The surface that the starting antibody covers on its target, a DUF982 domain-containing protein from Phyllobacterium myrsinacearum, mixes charged and nonpolar chemistry. Heavy-chain CDR-H3 lies against a tryptophan and a helix bearing acidic side chains, CDR-H1 meets glutamines on another helix, and the light chain touches target arginines.

Target sequence: MVVLMMECQYNMVTRGLGCFWASHIMRKLTFESVTVETRQIGTYRSIASVKEAAEFLSDDWPARHGPSYLAAQQICLDALNGERTVGEARKAFIAAAKTVDIFVQDRR

Starting antibody Fv: VH: EVKLVESGEGLVKPGGSLKLSCAASGFLFKAFAMSWVRQTPEKRLDWVAYINPSGSEIYYADTVKGRFTISRDNARNTLYLQMSSLKSEDTAMYYCTRHSVLTHPNLLRVWGTGTTVTVSS VL: DIVMTQSQKFMSTSVGDRVSVTCKASQNINNELAWYQQKSGQSPKVVIYSASTRSSGVPDRFTGSGSGTDFTLTISNVQSEDLAEYFCHQHYSFPLTFGGGTKLEIK

Co-folded model of the target and the binder:
């Protein structure tokens, strides 16, 4: 968090961007893809990084926000901050997707 | 089920003070930047104030600088706006808003239901 | 400050028509432009962001176009539920700013 906040001050001065998320834009943290259903219209999305998982949870999650959802957000944030592994974030995302039946097991 | 619910509406005289609150649920509040946006009776939208996830980075619109203070309590999932030296032009519906994350950090994605502030004699 | 201008305050149309709402930025904002829909008595809702990306759940009759300074929201096959006020919003830099709004009326 501290290093990301220092980089954020530079971006704040030059572009007026919100510091926290501007720093995180540079880190993807890739993982083996996870396929999820979107809004039940026969569409699917491939999630292959902690950045993409965090964005899907935040902006595109098609179901209820239960405890597993909140845990996934926390673990993805921790991974973006270097406090948890990419594997932990991927597992937490899958667990959240399973609790609301949007995880597609046959992707591989 | 992201919810943002504002409270603290009131009728105040010019020069008065009022504190607004916004209760957040259904998401990891501490990970998101937040803003207050107001809508005047003429329906104009004015961004008012911004606070980053930790509370360490704050911006104000020029029209409210020195009079309004944005703050947050991450333990209670609550956003605040302390307003003082209120003027008639501060009359508006005040919305709590949650910023998008990562790729478009200044996009105001989620809006609360709004709370009304009226400043008149 | 980046001034967002919507030159038409009111637009009147009929169900089935095609209507375009325009928005001009006072300086280059790349594609960092969003369109909000606000129905009477409701909070604004994002329908388009990044100039042309539709929010989840928004019908495909809503399309956004443009980049730089000139942006357009097009609603094809207008439906009665599209009665709303439409605002543009730049998400490029602080202070965040909005257009003055365009109220769409359905005959």
């Amino acid at each position: 968090m501290v290093v990301l906040m220092m980089e954020c001050q530079y971006n704040m001065v030059t572009r007026g961007l919100g510091c926290f998320w501007a720093s995180h834009i540079m880190r993807k943290l890739t993982f083996e893809s996870v396929t999820v259903e979107t809004r039940q219209i026969g569409t699917y999305r491939s999630i292959a990084s902690v950045k993409e998982a965090a964005e899907f949870l935040s902006d595109d999650w098609p179901a209820r926000h239960g405890p597993s959802y909140l845990a996934a957000q926390q673990i993805c944030l921790d991974a973006l901050n270097g406090e948890r592994t990419v594997g932990e974030a991927r597992k937490a995302f899958i667990a959240a997707a399973k609790t609301v039946d949007i995880f597609v097991q046959d992707r591989r | 089920e992201v919810k943002l619910v504002e409270s603290g509406e009131g009728l105040v005289k010019p020069g008065g003070s009022l504190k607004l609150s916004c209760a957040a649920s259904g998401f990891l509040f501490k990970a998101f930047a937040m803003s207050w946006v107001r809508q005047t009776p003429e329906k104009r939208l004015d961004w008012v104030a911004y606070i980053n996830p930790s509370g360490s980075e704050i911006y104000y619109a020029d029209t409210v600088k020195g009079r309004f203070t944005i703050s947050r309590d991450n333990a209670r999932n609550t956003l605040y706006l302390q307003m003082s030296s209120l003027k008639s032009e501060d009359t508006a519906m005040y919305y709590c808003t949650r910023h998008s994350v990562l790729t478009h950090p200044n996009l105001l994605r989620v809006w609360g239901t709004g709370t009304t502030v009226t400043v008149s004699s | 400050d980046i001034v967002m201008t919507q030159s038409q305050k009111f637009m009147s149309t009929s169900v089935g028509d095609r209507v375009s709402v325009t928005c001009k930025a006072s300086q280059n904002i790349n594609n960092e432009l969003a369109w909000y829909q606000q129905k009477s008595g409701q909070s604004p809702k994002v329908v388009i962001y990044s100039a042309s990306t539709r929010s989840s759940g928004v019908p495909d009759r809503f399309t956004g176009s443009g980049s730089g300074t000139d942006f357009t929201l097009t609603i094809s096959n207008v439906q009665s539920e599209d009665l709303a006020e439409y605002f543009c919003h730049q998400h490029y830099s602080f202070p965040l700013t909005f257009g003055g709004g365009t109220k769409l009326e359905i005959k």

Numbering is sequential along each chain. All structures and binding effects here are computed predictions, with no experimental measurement behind them. Each variant is built on and compared with the reference, the best design so far.

With heavy-chain S to G at position 54 and N to E at position 106, plus light-chain F to W at position 94, the binder is predicted to bind far less tightly. In the reference, heavy-chain S54 has no lasting contact, heavy-chain N106 grazes target L17, and light-chain F94 rests on target G16. The variant cannot be placed reliably on the target, so contacts cannot assign the blame. The starting design remains the reference.

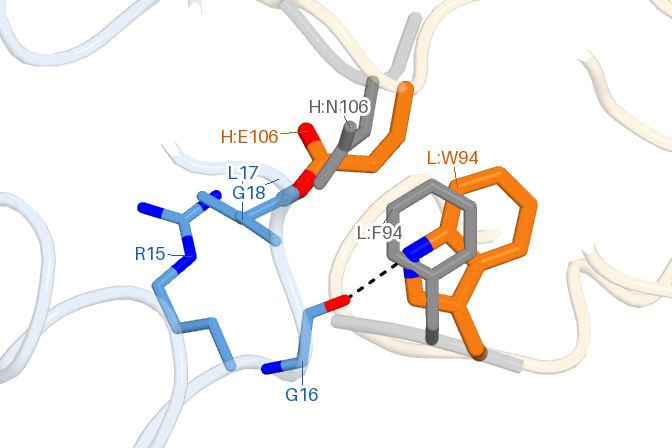
Light-chain F to W at position 94 and heavy-chain N to E at position 106 are shown near target R15, G16 and L17, with old side chains gray, new ones orange and target residues blue. Each close-up shows one of several predicted models, with close polar atoms joined by dashes; a bond that most other predictions lack is treated as absent in the text.

Assuming the binder acquires heavy-chain V to I at position 101, the complex is expected to be far more stable. This CDR-H3 valine packs against target W21. Isoleucine keeps that contact and also reaches target A54 and S58, while heavy-chain F32 gains packing against target Q73. The extra carbon probably fills space beside the helix while preserving valine's branched shape. This variant becomes the reference.

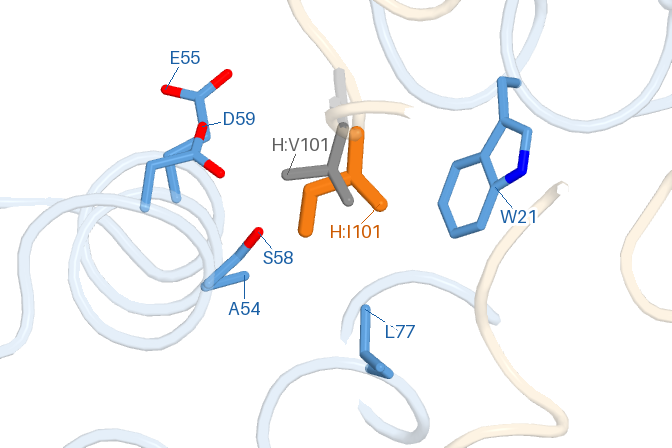
Heavy-chain V to I at position 101 is shown with target W21, A54 and S58.

Introducing heavy-chain S to G at position 100 and N to M at position 106, with light-chain L to F at position 96, raises predicted affinity. The binder shifts, and heavy-chain position 100 trades a hydrogen bond to target D59 for a backbone bond to target Y10. Where heavy-chain N106 lay against target L17, the flexible, nonpolar methionine covers target Y10, V13 and T14. Heavy-chain A33 also engages target Y10, and heavy-chain Y50 meets target T14. Light-chain position 96 has no persistent contact before or after. The new hold on this helix plausibly explains the gain, though no mutation is isolated. All three pass into the reference.

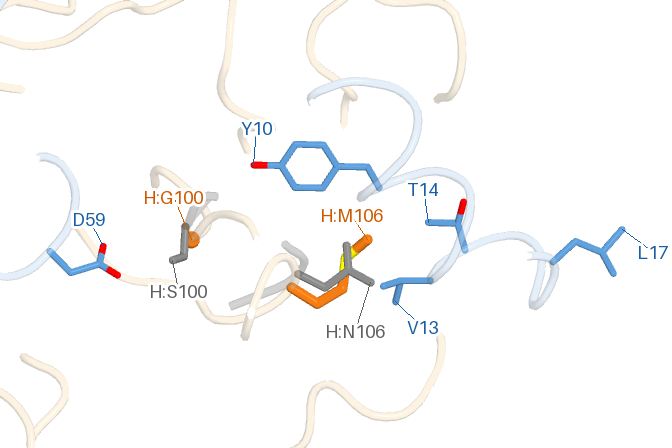
Heavy-chain S to G at position 100 and N to M at position 106 are shown with target Y10, V13, T14 and D59.

Heavy-chain A to K at position 31, F to V at position 32 and E to D at position 57, compared with the reference, produce far looser predicted binding. Beforehand, heavy-chain A31 touches target M6, heavy-chain F32 packs against target S58 and Q73, and heavy-chain E57 bonds to target T14 and forms a salt bridge with target R15. Shorter side chains at the latter two positions might fall short of their partners, but no trustworthy model of the complex emerges to check this. The mutations are discarded.

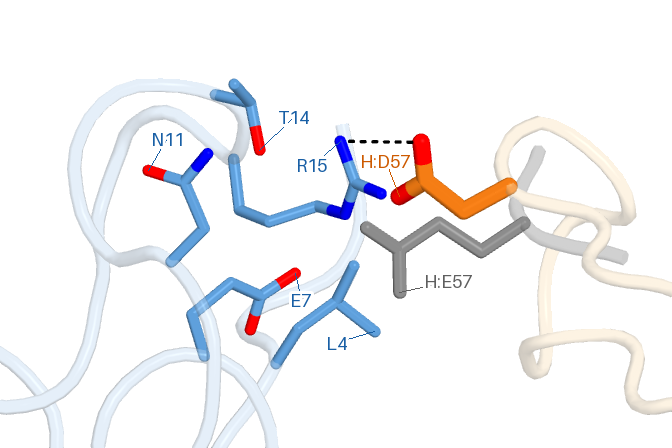
Heavy-chain E to D at position 57 is shown with target N11, T14 and R15.

With heavy-chain A to R at position 31, the modelled binder appears to bind about as tightly. Alanine's contact with target M6 gives way to a salt bridge with target D78, along with packing against target L77 and a hydrogen bond to its backbone. As the binder shifts, the light chain picks up target R15, but heavy-chain Y50 and E57 lose their contacts with target T14. Gains and losses seem to cancel, and the reference stands.

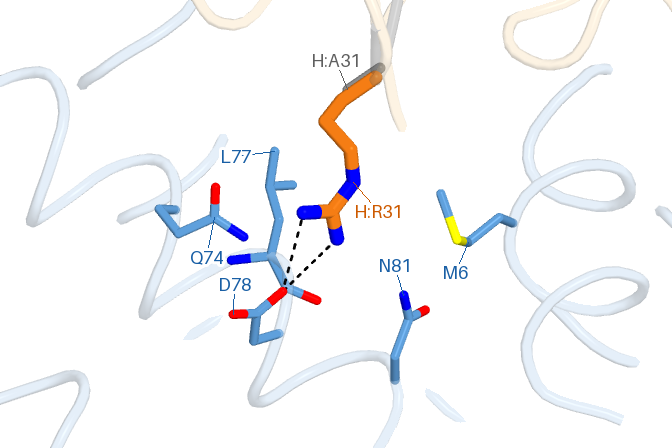
Heavy-chain A to R at position 31 is shown with target M6, L77 and D78.

Assuming the binder acquires heavy-chain S to T at position 54, the complex is predicted to be about as stable as before. In the reference, this CDR-H2 serine bonds to target E7 through both backbone and side chain, whereas threonine holds no steady contact. The binder moves, heavy-chain A33 and P53 leave target Y10, and heavy-chain E1 meets target R64. The contacts do not explain why these losses cost so little. Serine stays.

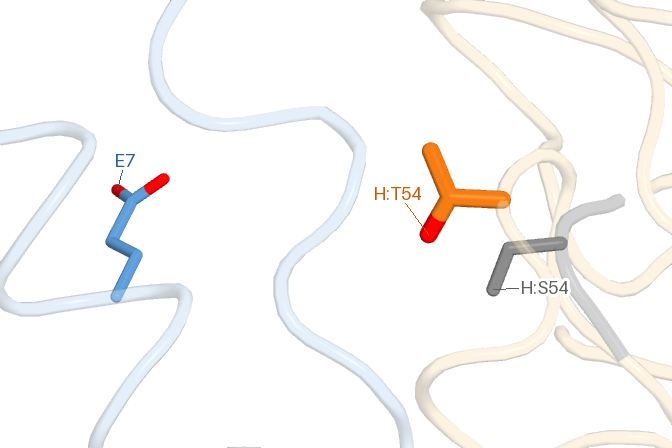
Heavy-chain S to T at position 54 is shown with target E7.

Introducing heavy-chain F to Y at position 27 leaves computed affinity about the same. Either ring in this CDR-H1 position only brushes target L70 and Q73, and the added hydroxyl finds no target partner. Heavy-chain P53 and E57 gain packing against target E7 and N11, respectively, without evident benefit. The reference is unchanged.

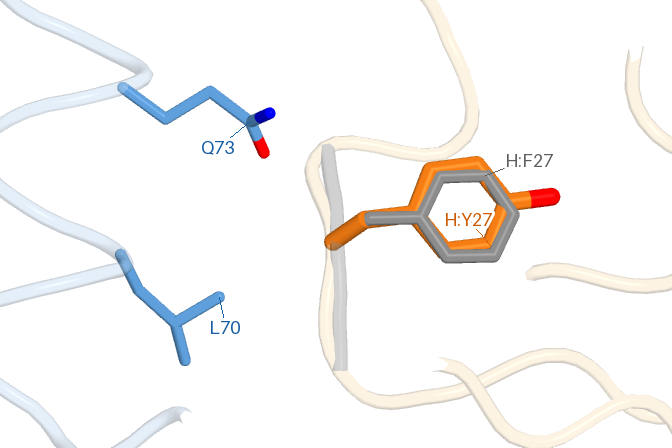
Heavy-chain F to Y at position 27 is shown with target L70 and Q73.

Heavy-chain F to G at position 27, with light-chain S to G at position 56 and F to Y at position 94, produces far looser predicted binding than the reference. Light-chain S56 hydrogen-bonds to target R39 and packs against it and target D60, whereas glycine hardly reaches them. Light-chain position 94 loses target T14, and heavy-chain E57 and R98 lose hydrogen bonds to target T14 and S58. Heavy-chain position 27 remains peripheral, though removing its ring may loosen CDR-H1. Any of these changes could contribute, and none is kept.

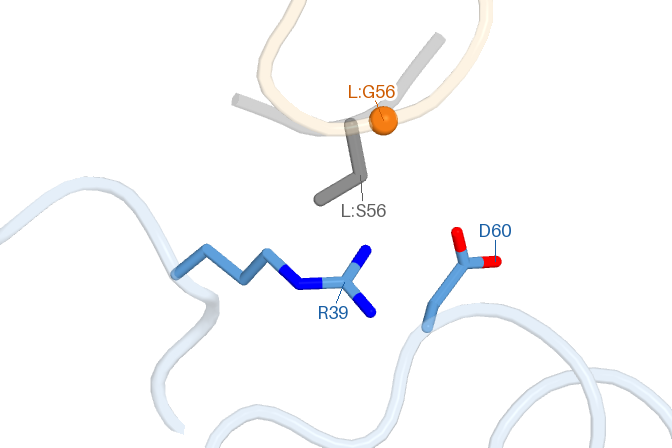
Light-chain S to G at position 56 is shown with target R39 and D60.

With light-chain S to T at position 56, the binder is predicted to bind about as tightly. Threonine still packs against target R39, and the hydrogen bond moves from that residue to target D60. Either small hydroxyl side chain seems to suit this CDR-L2 contact with charged residues. The reference keeps serine.

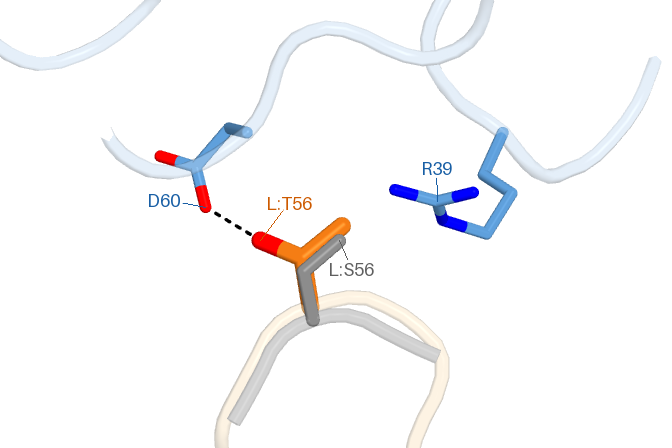
Light-chain S to T at position 56 is shown with target R39 and D60.

Assuming the binder acquires heavy-chain S to G at position 54 alone, the complex is expected to be more stable. Glycine gives up the side-chain bond to target E7 but keeps the backbone bond. Heavy-chain K30, N52 and P53 gain packing against target V3, E7 and M6, respectively, although heavy-chain Y59 loses target T14 and heavy-chain M106 loses target V13. Removing the side chain may let CDR-H2 settle closer to the helix. This variant becomes the reference. The same mutation appeared in the unfavorable first variant, so its value cannot be read from a combination made on a different background.

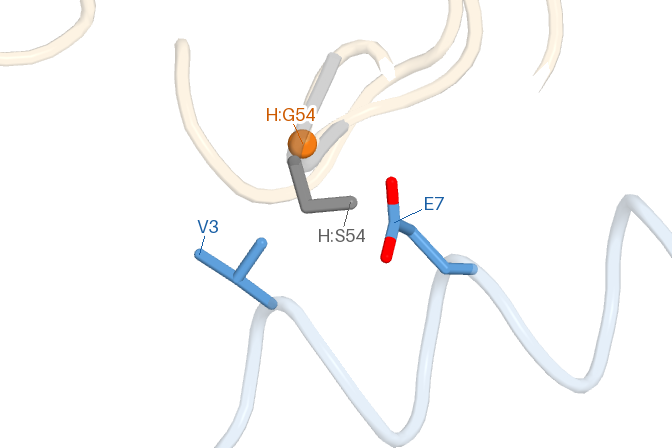
Heavy-chain S to G at position 54 is shown with target V3 and E7.

Introducing heavy-chain N to G at position 52 lowers predicted affinity. Asparagine, whose amide can both donate and accept hydrogen bonds, links to target E7 and N11, while glycine holds neither. The binder shifts, separating heavy-chain K30 from target V3 and heavy-chain A33 from target Y10. This side chain probably anchors CDR-H2, and it is retained.

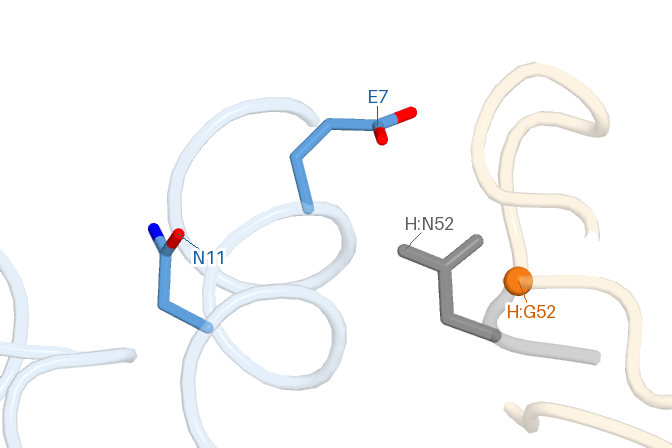
Heavy-chain N to G at position 52 is shown with target E7 and N11.

Heavy-chain F to R at position 27, compared with the reference, produces far looser computed binding. Phenylalanine only skims target L70 and Q73, and the variant has no dependable placement, so contacts do not explain the loss. Since tyrosine is tolerated here, an aromatic ring may support the shape of CDR-H1 in a way that a flexible, charged side chain cannot. Phenylalanine stays.

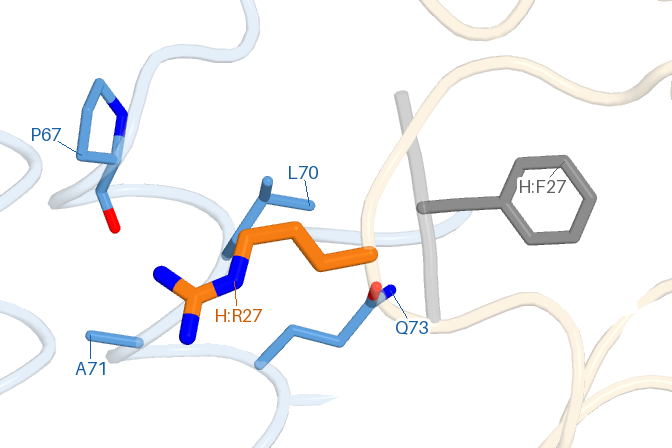
Heavy-chain F to R at position 27 is shown near target L70 and Q73, with the variant laid onto the reference's pose.

With heavy-chain G to F at position 26, F to Y at position 32 and G to H at position 54, the binder is predicted to bind far less tightly. Heavy-chain F26 keeps the backbone bond to target H65 and adds packing, and heavy-chain Y32 adds hydrogen bonds to target S58 and Q73. However, heavy-chain H54 loses target E7, and the binder shifts, parting heavy-chain K30 and A33 from target V3 and Y10. Histidine may be too bulky here, though its effect is not isolated. The reference stands.

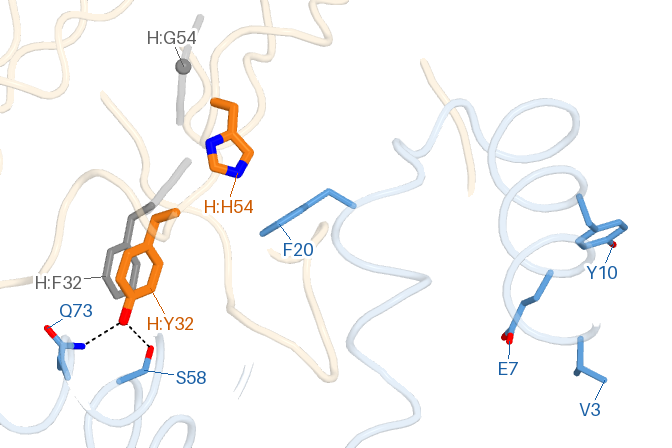
Heavy-chain F to Y at position 32 and G to H at position 54 are shown with target E7, Y10, S58 and Q73.

Assuming the binder acquires heavy-chain E to T at position 57, G to P at position 100 and M to N at position 106, the modelled complex will be far less stable. The binder moves and all three positions disengage from their partners among target Y10, T14 and R15. Threonine lacks the charge for a salt bridge, proline restricts the backbone and has no amide hydrogen, and asparagine offers less nonpolar surface than methionine. Each is a plausible cause, and all are discarded.

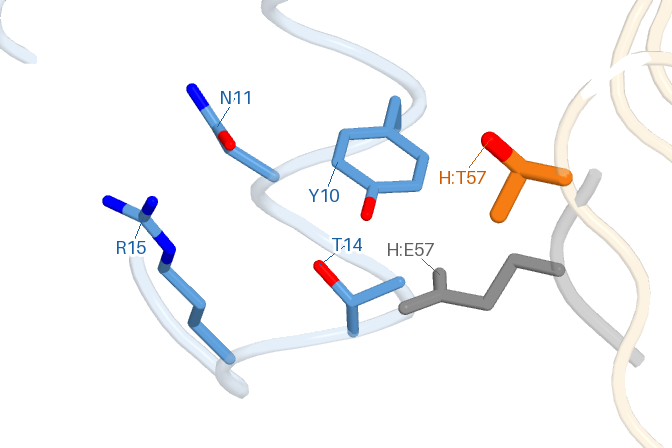
Heavy-chain E to T at position 57 is shown with target Y10, T14 and R15.

Introducing heavy-chain E to Q at position 57, H to D at position 99 and I to F at position 101 greatly lowers predicted affinity. The neutral glutamine loses target T14 and R15, and aspartate loses histidine's faint contact with target Y10. Phenylalanine keeps target A54 but exchanges target M6 and S58 for target L80. The binder shifts, again separating heavy-chain A33 from target Y10. Altered charge and excess bulk may both matter, and the reference is kept.

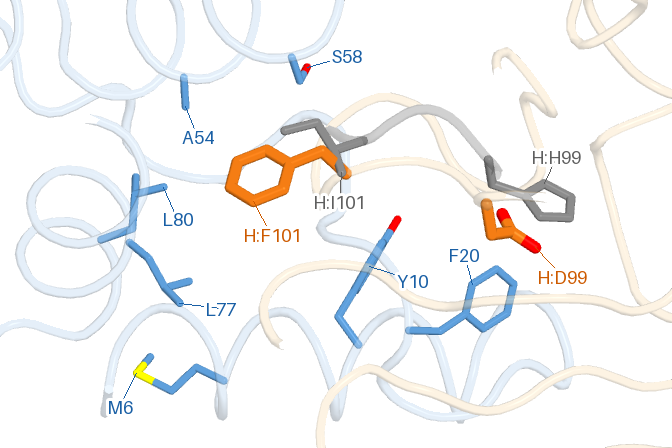
Heavy-chain H to D at position 99 and I to F at position 101 are shown with target M6, Y10, A54, S58 and L80.

The best design overall carries heavy-chain S to G at position 54, S to G at position 100, V to I at position 101 and N to M at position 106, with light-chain L to F at position 96. Its interface is modelled with confidence, and it is predicted to bind far better than the starting antibody.

Final antibody Fv: VH: EVKLVESGEGLVKPGGSLKLSCAASGFLFKAFAMSWVRQTPEKRLDWVAYINPGGSEIYYADTVKGRFTISRDNARNTLYLQMSSLKSEDTAMYYCTRHGILTHPMLLRVWGTGTTVTVSS VL: DIVMTQSQKFMSTSVGDRVSVTCKASQNINNELAWYQQKSGQSPKVVIYSASTRSSGVPDRFTGSGSGTDFTLTISNVQSEDLAEYFCHQHYSFPFTFGGGTKLEIK

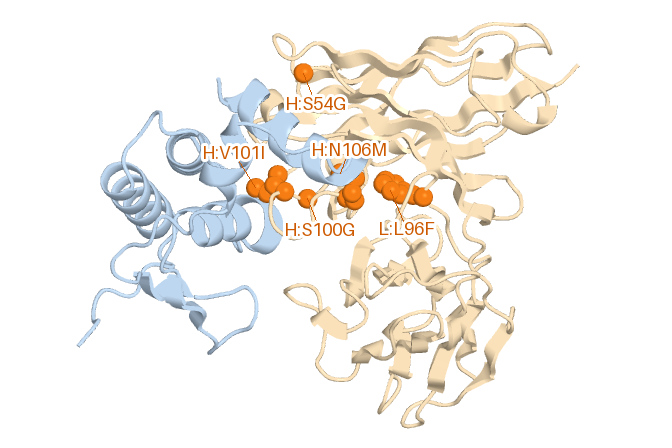
The whole final complex is shown with the target pale blue, the binder pale orange and the side chains that differ from the start as orange spheres.

Against this target, the predictions favor a binder whose CDR-H3 bridges the N-terminal helix and the helix around target S58. Heavy-chain position 101 suits a branched aliphatic side chain, with isoleucine giving the clearest single gain. Heavy-chain G100 and the nonpolar M106, favored as part of a combination, join heavy-chain A33 and P105 around target Y10. The charged surface is met by the hydroxyl-bearing heavy-chain T103 at target K51 and E55, and by the basic heavy-chain R98 and R109 at target D59, although no variant tests these positions.

In CDR-H2, the predictions favor an amide at heavy-chain position 52 for target E7 and N11, glycine at heavy-chain position 54 and, less certainly, glutamate at heavy-chain position 57 for target R15. They accept either phenylalanine or tyrosine at heavy-chain position 27, and serine or threonine at light-chain position 56. They argue against removing the side chain of heavy-chain N52, replacing heavy-chain F27 with arginine, and adding contacts elsewhere at the expense of the hold on target E7 and Y10.